Mutating a nanobody against the ribonuclease VapC

The nanobody covered a largely helical surface of ribonuclease VapC from Acidimicrobiia, where nonpolar side chains lay among polar residues and short stretches of loop.

Target: MNTVLADGNLLVALVVSEHVHHMEASKWFESSDTRLATCPITEGTLLRFLIREGQTADQALGVLNAIRSQEWHEFWPDELAYDQSMLKGVIGHRQVTDAYLVALARNRNGQLATFDRGLHLLHGEPVIWLKG

Starting nanobody: QVQLQESGGGLVQPGGSLRLSCAASGRILGVNDMSWFRQAPGKEREFVAVARFIGGSTFYADSVQGRFTVSRDDAKNTVYLQMNSLKPEDTAVYYCAITGFLSPPENPEYWGQGTQVTVSA

Predicted complex (target, then binder):
Amino acid sequence: MNTVLADGNLLVALVVSEHVHHMEASKWFESSDTRLATCPITEGTLLRFLIREGQTADQALGVLNAIRSQEWHEFWPDELAYDQSMLKGVIGHRQVTDAYLVALARNRNGQLATFDRGLHLLHGEPVIWLKG
Amino acid sequence: QVQLQESGGGLVQPGGSLRLSCAASGRILGVNDMSWFRQAPGKEREFVAVARFIGGSTFYADSVQGRFTVSRDDAKNTVYLQMNSLKPEDTAVYYCAITGFLSPPENPEYWGQGTQVTVSA
Repeated sequence: MNTVLADGNLLVALVVSEHVHHMEASKWFESSDTRLATCPITEGTLLRFLIREGQTADQALGVLNAIRSQEWHEFWPDELAYDQSMLKGVIGHRQVTDAYLVALARNRNGQLATFDRGLHLLHGEPVIWLKG
Repeated sequence: QVQLQESGGGLVQPGGSLRLSCAASGRILGVNDMSWFRQAPGKEREFVAVARFIGGSTFYADSVQGRFTVSRDDAKNTVYLQMNSLKPEDTAVYYCAITGFLSPPENPEYWGQGTQVTVSA
């Protein structure tokens, strides 16, 4: 069974029905038979988003805990250090976190799903581009 | 594929009670509002009740307030509708529905197949 890490934007898109990519994220997720991973970086992105949109910290954690309780869910710790190989091809500051997530996916023999075409173009496998 | 399966419908006398259940299966996120709608013969589908995920709040149509209670078991991805003091006017096909997080309850993303409730002497 293959495991896919959702990047932070994809995780938000799955949760928030008003997100521009919600329908596409949901259809992709529902048709998949893979496990979906989260890591502290992507979980933090979801928590920050929900609190910014007016949820209390307890409510935001409740959303995260519901996701974590699902049988398809897998947790990946942020266990890698940054190194030169991980940052190959990174030229902008906004690419740093995404490069780390790609490395986590490689380390787990899994994939990273994203709406970001540039991330797919930069790293190739293991990135799945969800054309929105 | 997400599927909703209602159960617990049937024939009951006026004043009686029924408990409907709806279990969600497939790949769901687990953060959705769960609701009940009904459709009587020749009428449009109408909202009955919702059990919201956030805060655990419930909300009811005026026609069922005080007689029906909606609840959910998140561990089982299941919503229930306890129907007491049933009246012939409650006769309908009852549908379970799932609504996206923070979406209005009138815009469900998924619908069940329905279960018949008939209230007659």

All structures and changes in binding described here were predicted, not measured. Residues are numbered sequentially along each chain, not by an antibody scheme. Every mutation was made in the binder, on the current lead, which at first was the starting design.

1. The first mutant combined I28D in CDR1 with L102I in CDR3. I28 had made a backbone hydrogen bond to target W72, while L102 only grazed target S17, E18 and Q55. The complex was predicted to hold less tightly than the current lead's. The binder changed pose: I102 lay against target L14, V15, F29 and W72, and D28 had no stable contact. The new packing apparently did not repay the disturbed CDR1.

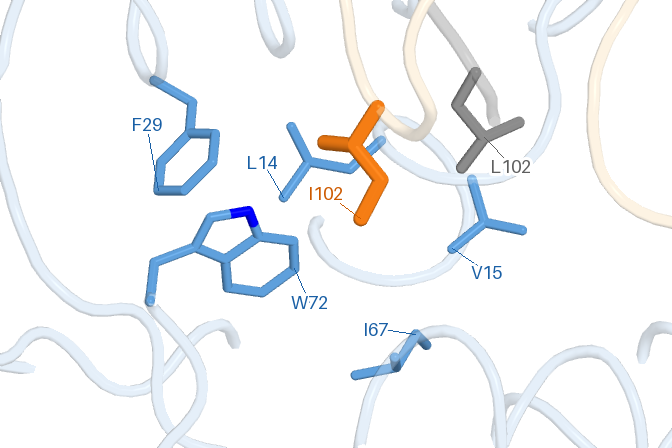
L102I near target L14, V15, F29 and W72, with the old binder laid onto the new pose; the old side chain is gray, the new one orange and target residues blue. The close-ups each come from a single predicted structure, whose polar contacts are dashed; a bond that most other predictions lack is treated as absent in the text.

2. Next came R27F and L29I, both in CDR1. R27 had hydrogen-bonded to the backbone of target F29, S32 and T34, and L29 had rested on target L14, V15 and W72. For predicted binding, the pair was strongly detrimental. No reliable pose emerged. Phenylalanine cannot donate arginine's side-chain hydrogen bonds, and isoleucine branches differently from leucine, so either could have mattered.

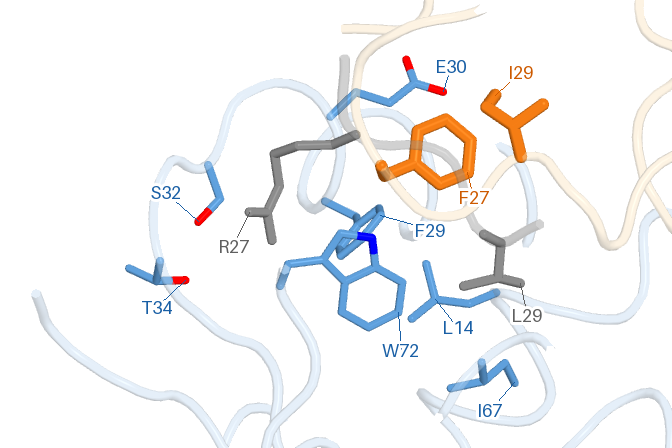
R27F and L29I laid onto the earlier pose, near target L14, F29, S32, T34 and W72.

3. G30D changed a CDR1 glycine that brushed target A66 and Q70, and E109R replaced a CDR3 glutamate hydrogen-bonded to target H22. The binder bearing both underperformed the current lead in the prediction. Its placement was uncertain, but reversing the charge beside the histidine and restricting a flexible glycine were both plausible costs.

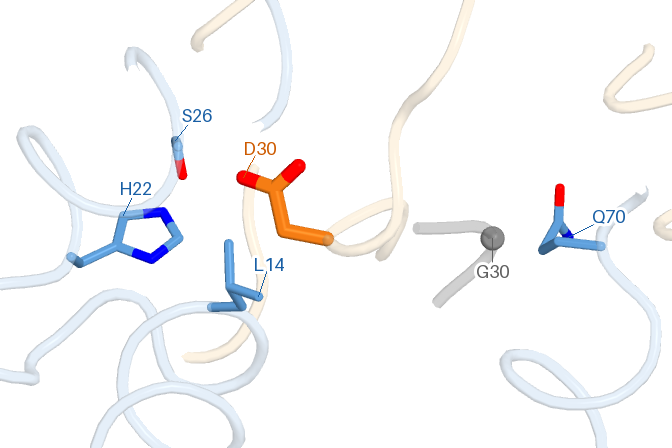
G30D laid onto the earlier pose, with target L14, H22, S26 and Q70.

4. I28T was tried alone, at the residue whose backbone bonded to target W72. Predicted binding stayed put. T28 kept that bond, and binder R27 now also leaned on W72. A contact made through the main chain can survive a change of side chain, which probably explained the tolerance.

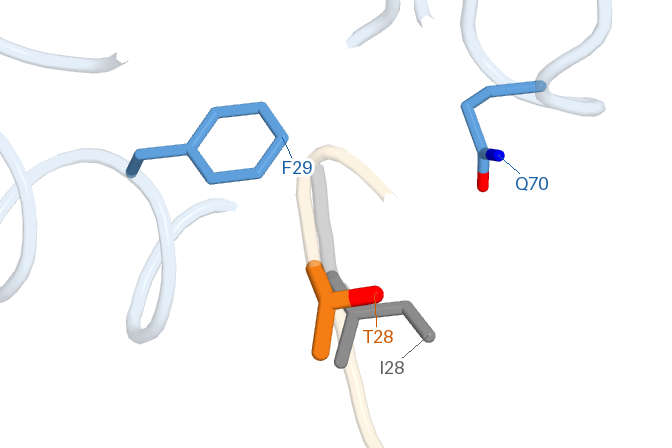
I28T beside target F29 and Q70.

5. R27M was paired with F101Y in CDR3. R27 had bonded to the target backbone, while F101 had lain on target V15 and V63 and made a backbone hydrogen bond to target S17. The modelled complex was weaker than the current lead's, and its geometry was unresolved. Methionine offers length without a charged, donating tip, and tyrosine adds a hydroxyl near nonpolar residues; their effects could not be separated.

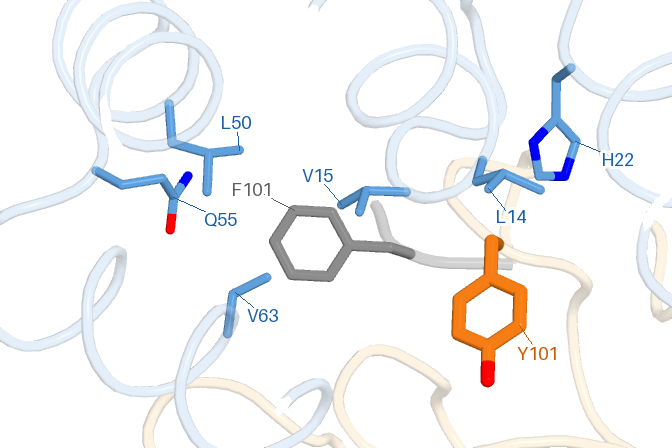
F101Y laid onto the earlier pose, near target V15, L50, Q55 and V63.

6. I28T returned with V31A, changing the CDR1 residues that touched target W72 and V63, respectively. The combination was computed to be neutral. Both contacts survived, and binder R27, F101 and L102 picked up packing on target W72, L50 and V16, respectively. Alanine seemed to suffice at 31, and the extra contacts brought no clear gain.

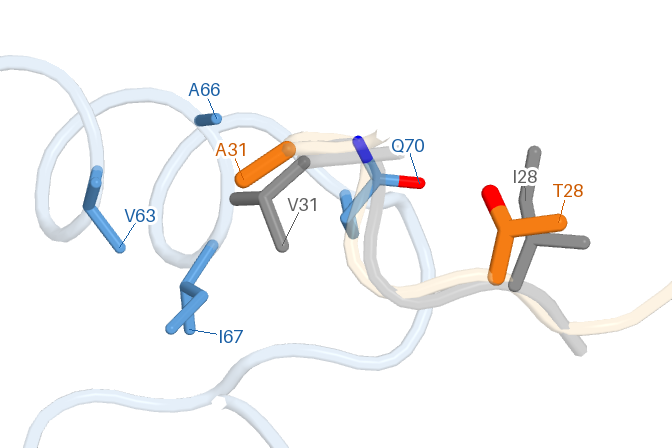
I28T and V31A with target V63, A66, I67 and Q70.

7. R27S shortened the arginine that reached target F29, S32 and T34, and I54V trimmed a CDR2 residue resting on target Q59. This binder fell far below the current lead in predicted binding and could not be placed with confidence. Serine was probably too short to reach the same backbone groups, though the smaller valine may have contributed.

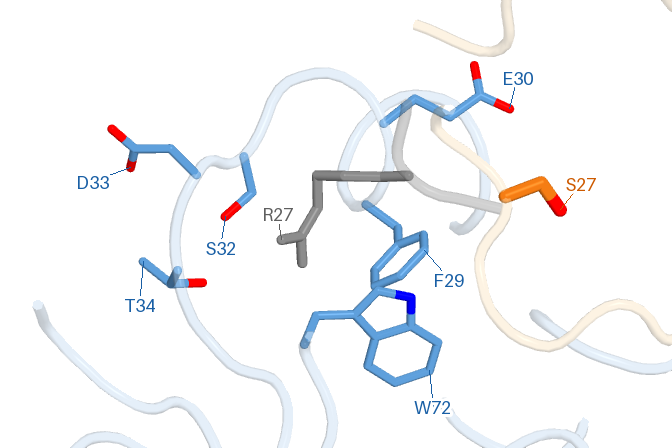
R27S laid onto the earlier pose, near target F29, E30, S32 and T34.

8. R27F and I28N altered the neighbors that bonded to the target backbone around S32 and to target W72. Predicted binding went down, again without a dependable pose. Every mutant lacking a positive side chain at 27 had now done worse, which pointed to that position, although each had carried a second mutation.

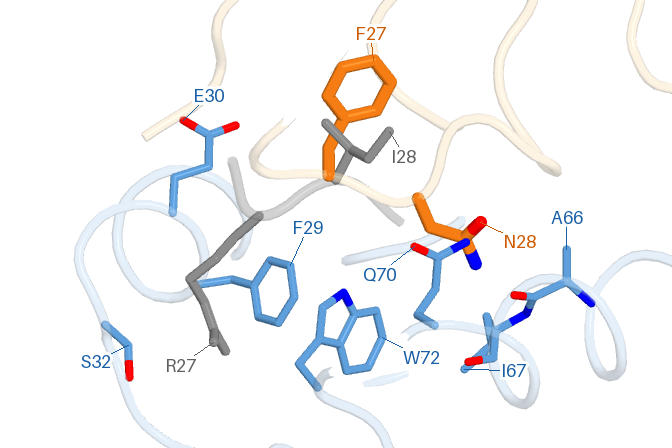
R27F and I28N laid onto the earlier pose, near target F29, S32, Q70 and W72.

9. I28M revisited the backbone contact with target W72, and S103E replaced a CDR3 serine that skimmed target S17. The complex was expected to hold about as tightly as the current lead's. M28 kept its bond, and binder R27 gained packing on W72. E103 hydrogen-bonded to S17 but came close to target E18, so repulsion may have offset the new bond.

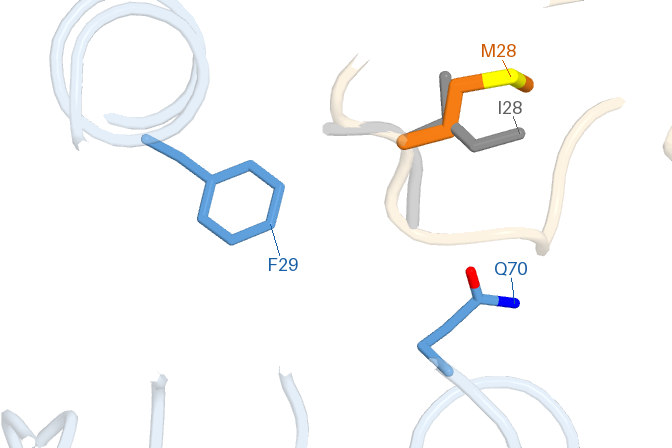
I28M beside target F29 and Q70.

10. P105Y changed a CDR3 proline that had no lasting contact with the target. For predicted binding, it was neutral. The tyrosine found no partner either, although binder S103 gained a backbone hydrogen bond to target S17. A large ring probably adds little when it has nothing to lie against.

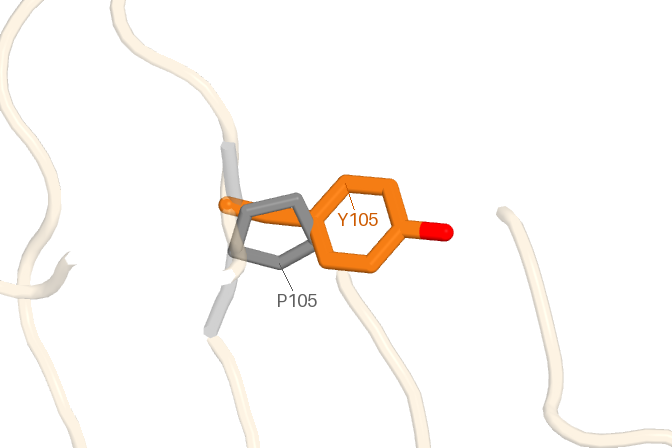
P105Y, with no target residue close enough to be drawn.

11. R27K changed the arginine bonded to target F29, S32 and T34, and Y110H changed a CDR3 tyrosine that both packed against and hydrogen-bonded to target E30. The binder bearing them was predicted to outperform the current lead and replaced it. K27 kept the bonds to the S32 and T34 backbone and lay along target F29 and W72. H110 retained the bond to E30, while binder E109 now sat near that like charge. Lysine preserves a long, positive donor, which likely suited the backbone carbonyls, but neither mutation could be credited alone.

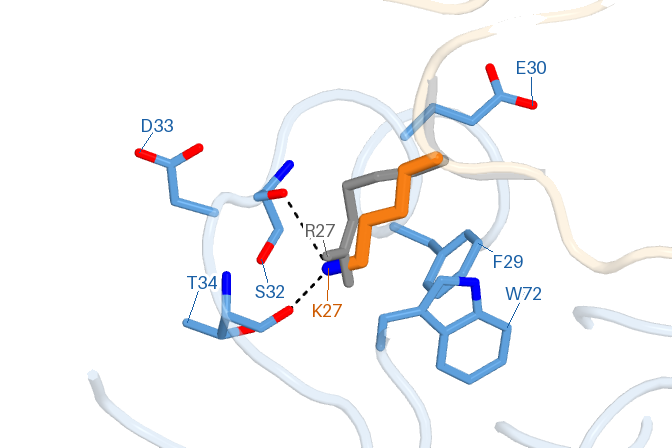
R27K among target F29, E30, S32, T34 and W72.

12. S103N and E109I were made in CDR3. S103 had scarcely met target S17, and E109 had bonded to and packed on target H22, close to target E30. Computed binding went down. N103 bonded to and rested on S17, but I109 lost steady contact. Giving up H22 may have cost more than was gained at S17 or by removing the charge near E30.

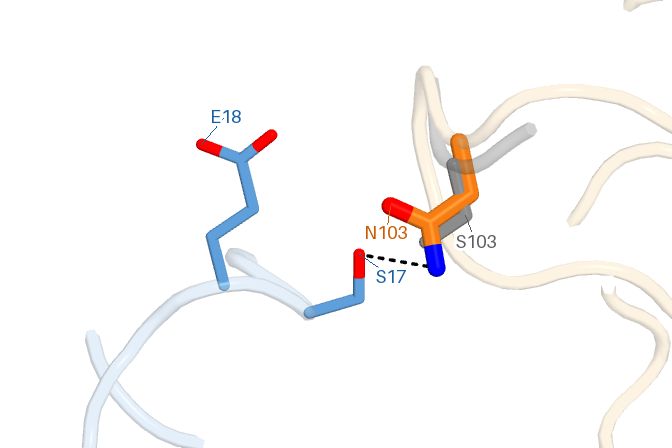
S103N beside target S17 and E18.

13. G30I and F101Y replaced the glycine near target A66 and Q70 and the phenylalanine on target V15, V63 and S17. The predicted complex was looser than the current lead's. I30 reached target I67, but binder L29 lost I67 and binder F53 lost V63. Y101 kept S17 and V63 and hydrogen-bonded to target Q55, yet no longer packed on V15. The new contacts seemed to come at the expense of established nonpolar ones.

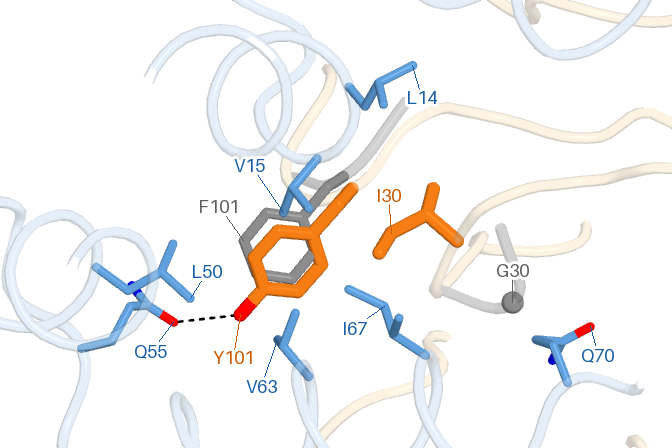
F101Y and G30I with target V15, L50, Q55, V63 and I67.

14. G100N gave a side chain to a CDR3 glycine that lightly touched target S17. For predicted binding it was beneficial, and the mutant became the current lead. N100 hydrogen-bonded to the backbone of target V15 and rested against S17. Binder L102 gained packing on target V16, while binder F101 lost its backbone bond to S17. As the only change, the asparagine earned the credit, probably because its small amide fitted this polar edge.

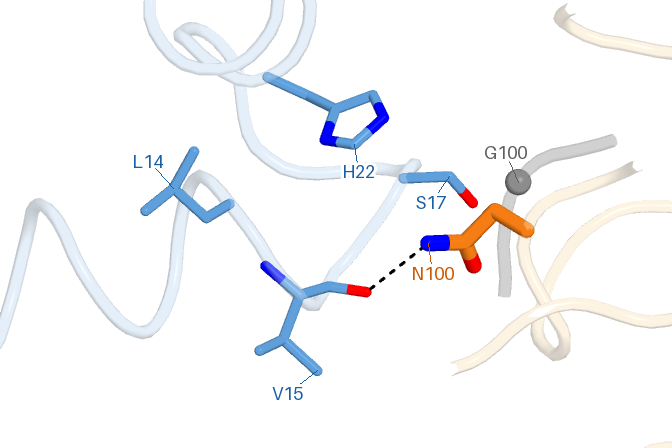
G100N near target L14, V15, S17 and H22.

15. G55D changed a CDR2 glycine with no stable target contact, and F101W enlarged the ring lying on target V15 and V63. The binder bearing both outperformed the current lead in the prediction and was kept. W101 packed on target V15, L50, Q55 and V63 and hydrogen-bonded to the V15 backbone, and binder Q1 gained a main-chain bond to target E30. D55 made no steady contact. The indole's broad face and NH donor made it the likelier cause, though it was never tested alone.

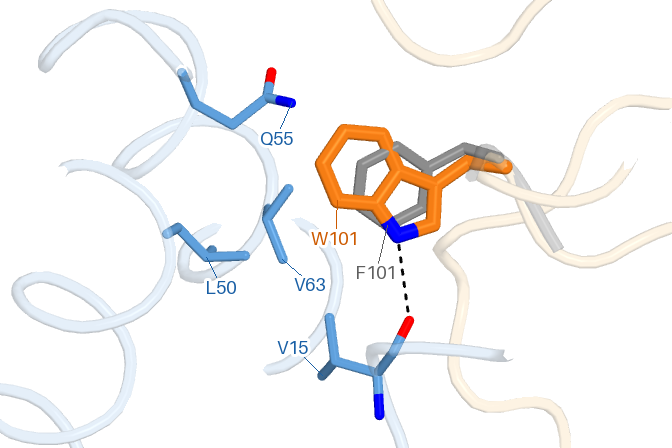
F101W with target V15, L50, Q55 and V63.

That mutant was the best overall, carrying R27K, G55D, G100N, F101W and Y110H. It was predicted to bind far better than the starting design, with moderate confidence in the modelled interface.

Final nanobody: QVQLQESGGGLVQPGGSLRLSCAASGKILGVNDMSWFRQAPGKEREFVAVARFIDGSTFYADSVQGRFTVSRDDAKNTVYLQMNSLKPEDTAVYYCAITNWLSPPENPEHWGQGTQVTVSA

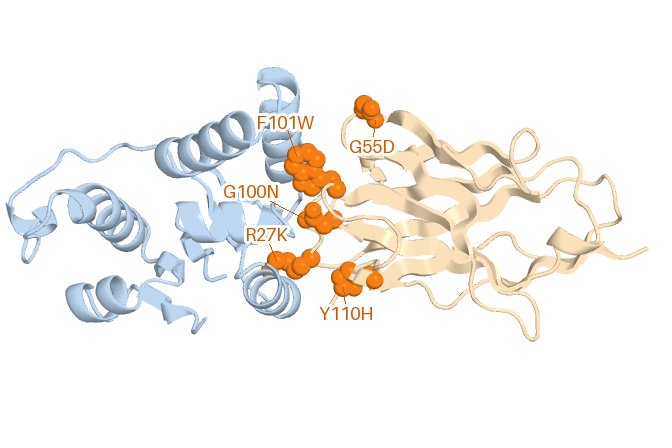
The final complex, with the target pale blue, the binder pale orange and side chains that differ from the start as orange spheres.

The predictions favored a binder that paired hydrogen bonds to the target's backbone with nonpolar packing. Binder position 27 suited a long, positive donor reaching target S32 and T34, with L29 nearby covering target L14, V15 and W72. Position 100 suited a small amide, and the best design had tryptophan at 101, both bonding to the target V15 backbone. Glutamate at 109 served target H22, and a hydrogen-bonding ring at 110 served target E30. Positions 28, 31 and 105 tolerated some variation without gain. The changes to avoid, all inferred from paired mutations, were uncharged residues at 27, aspartate or asparagine at 28, tyrosine at 101, and replacing G30 or E109.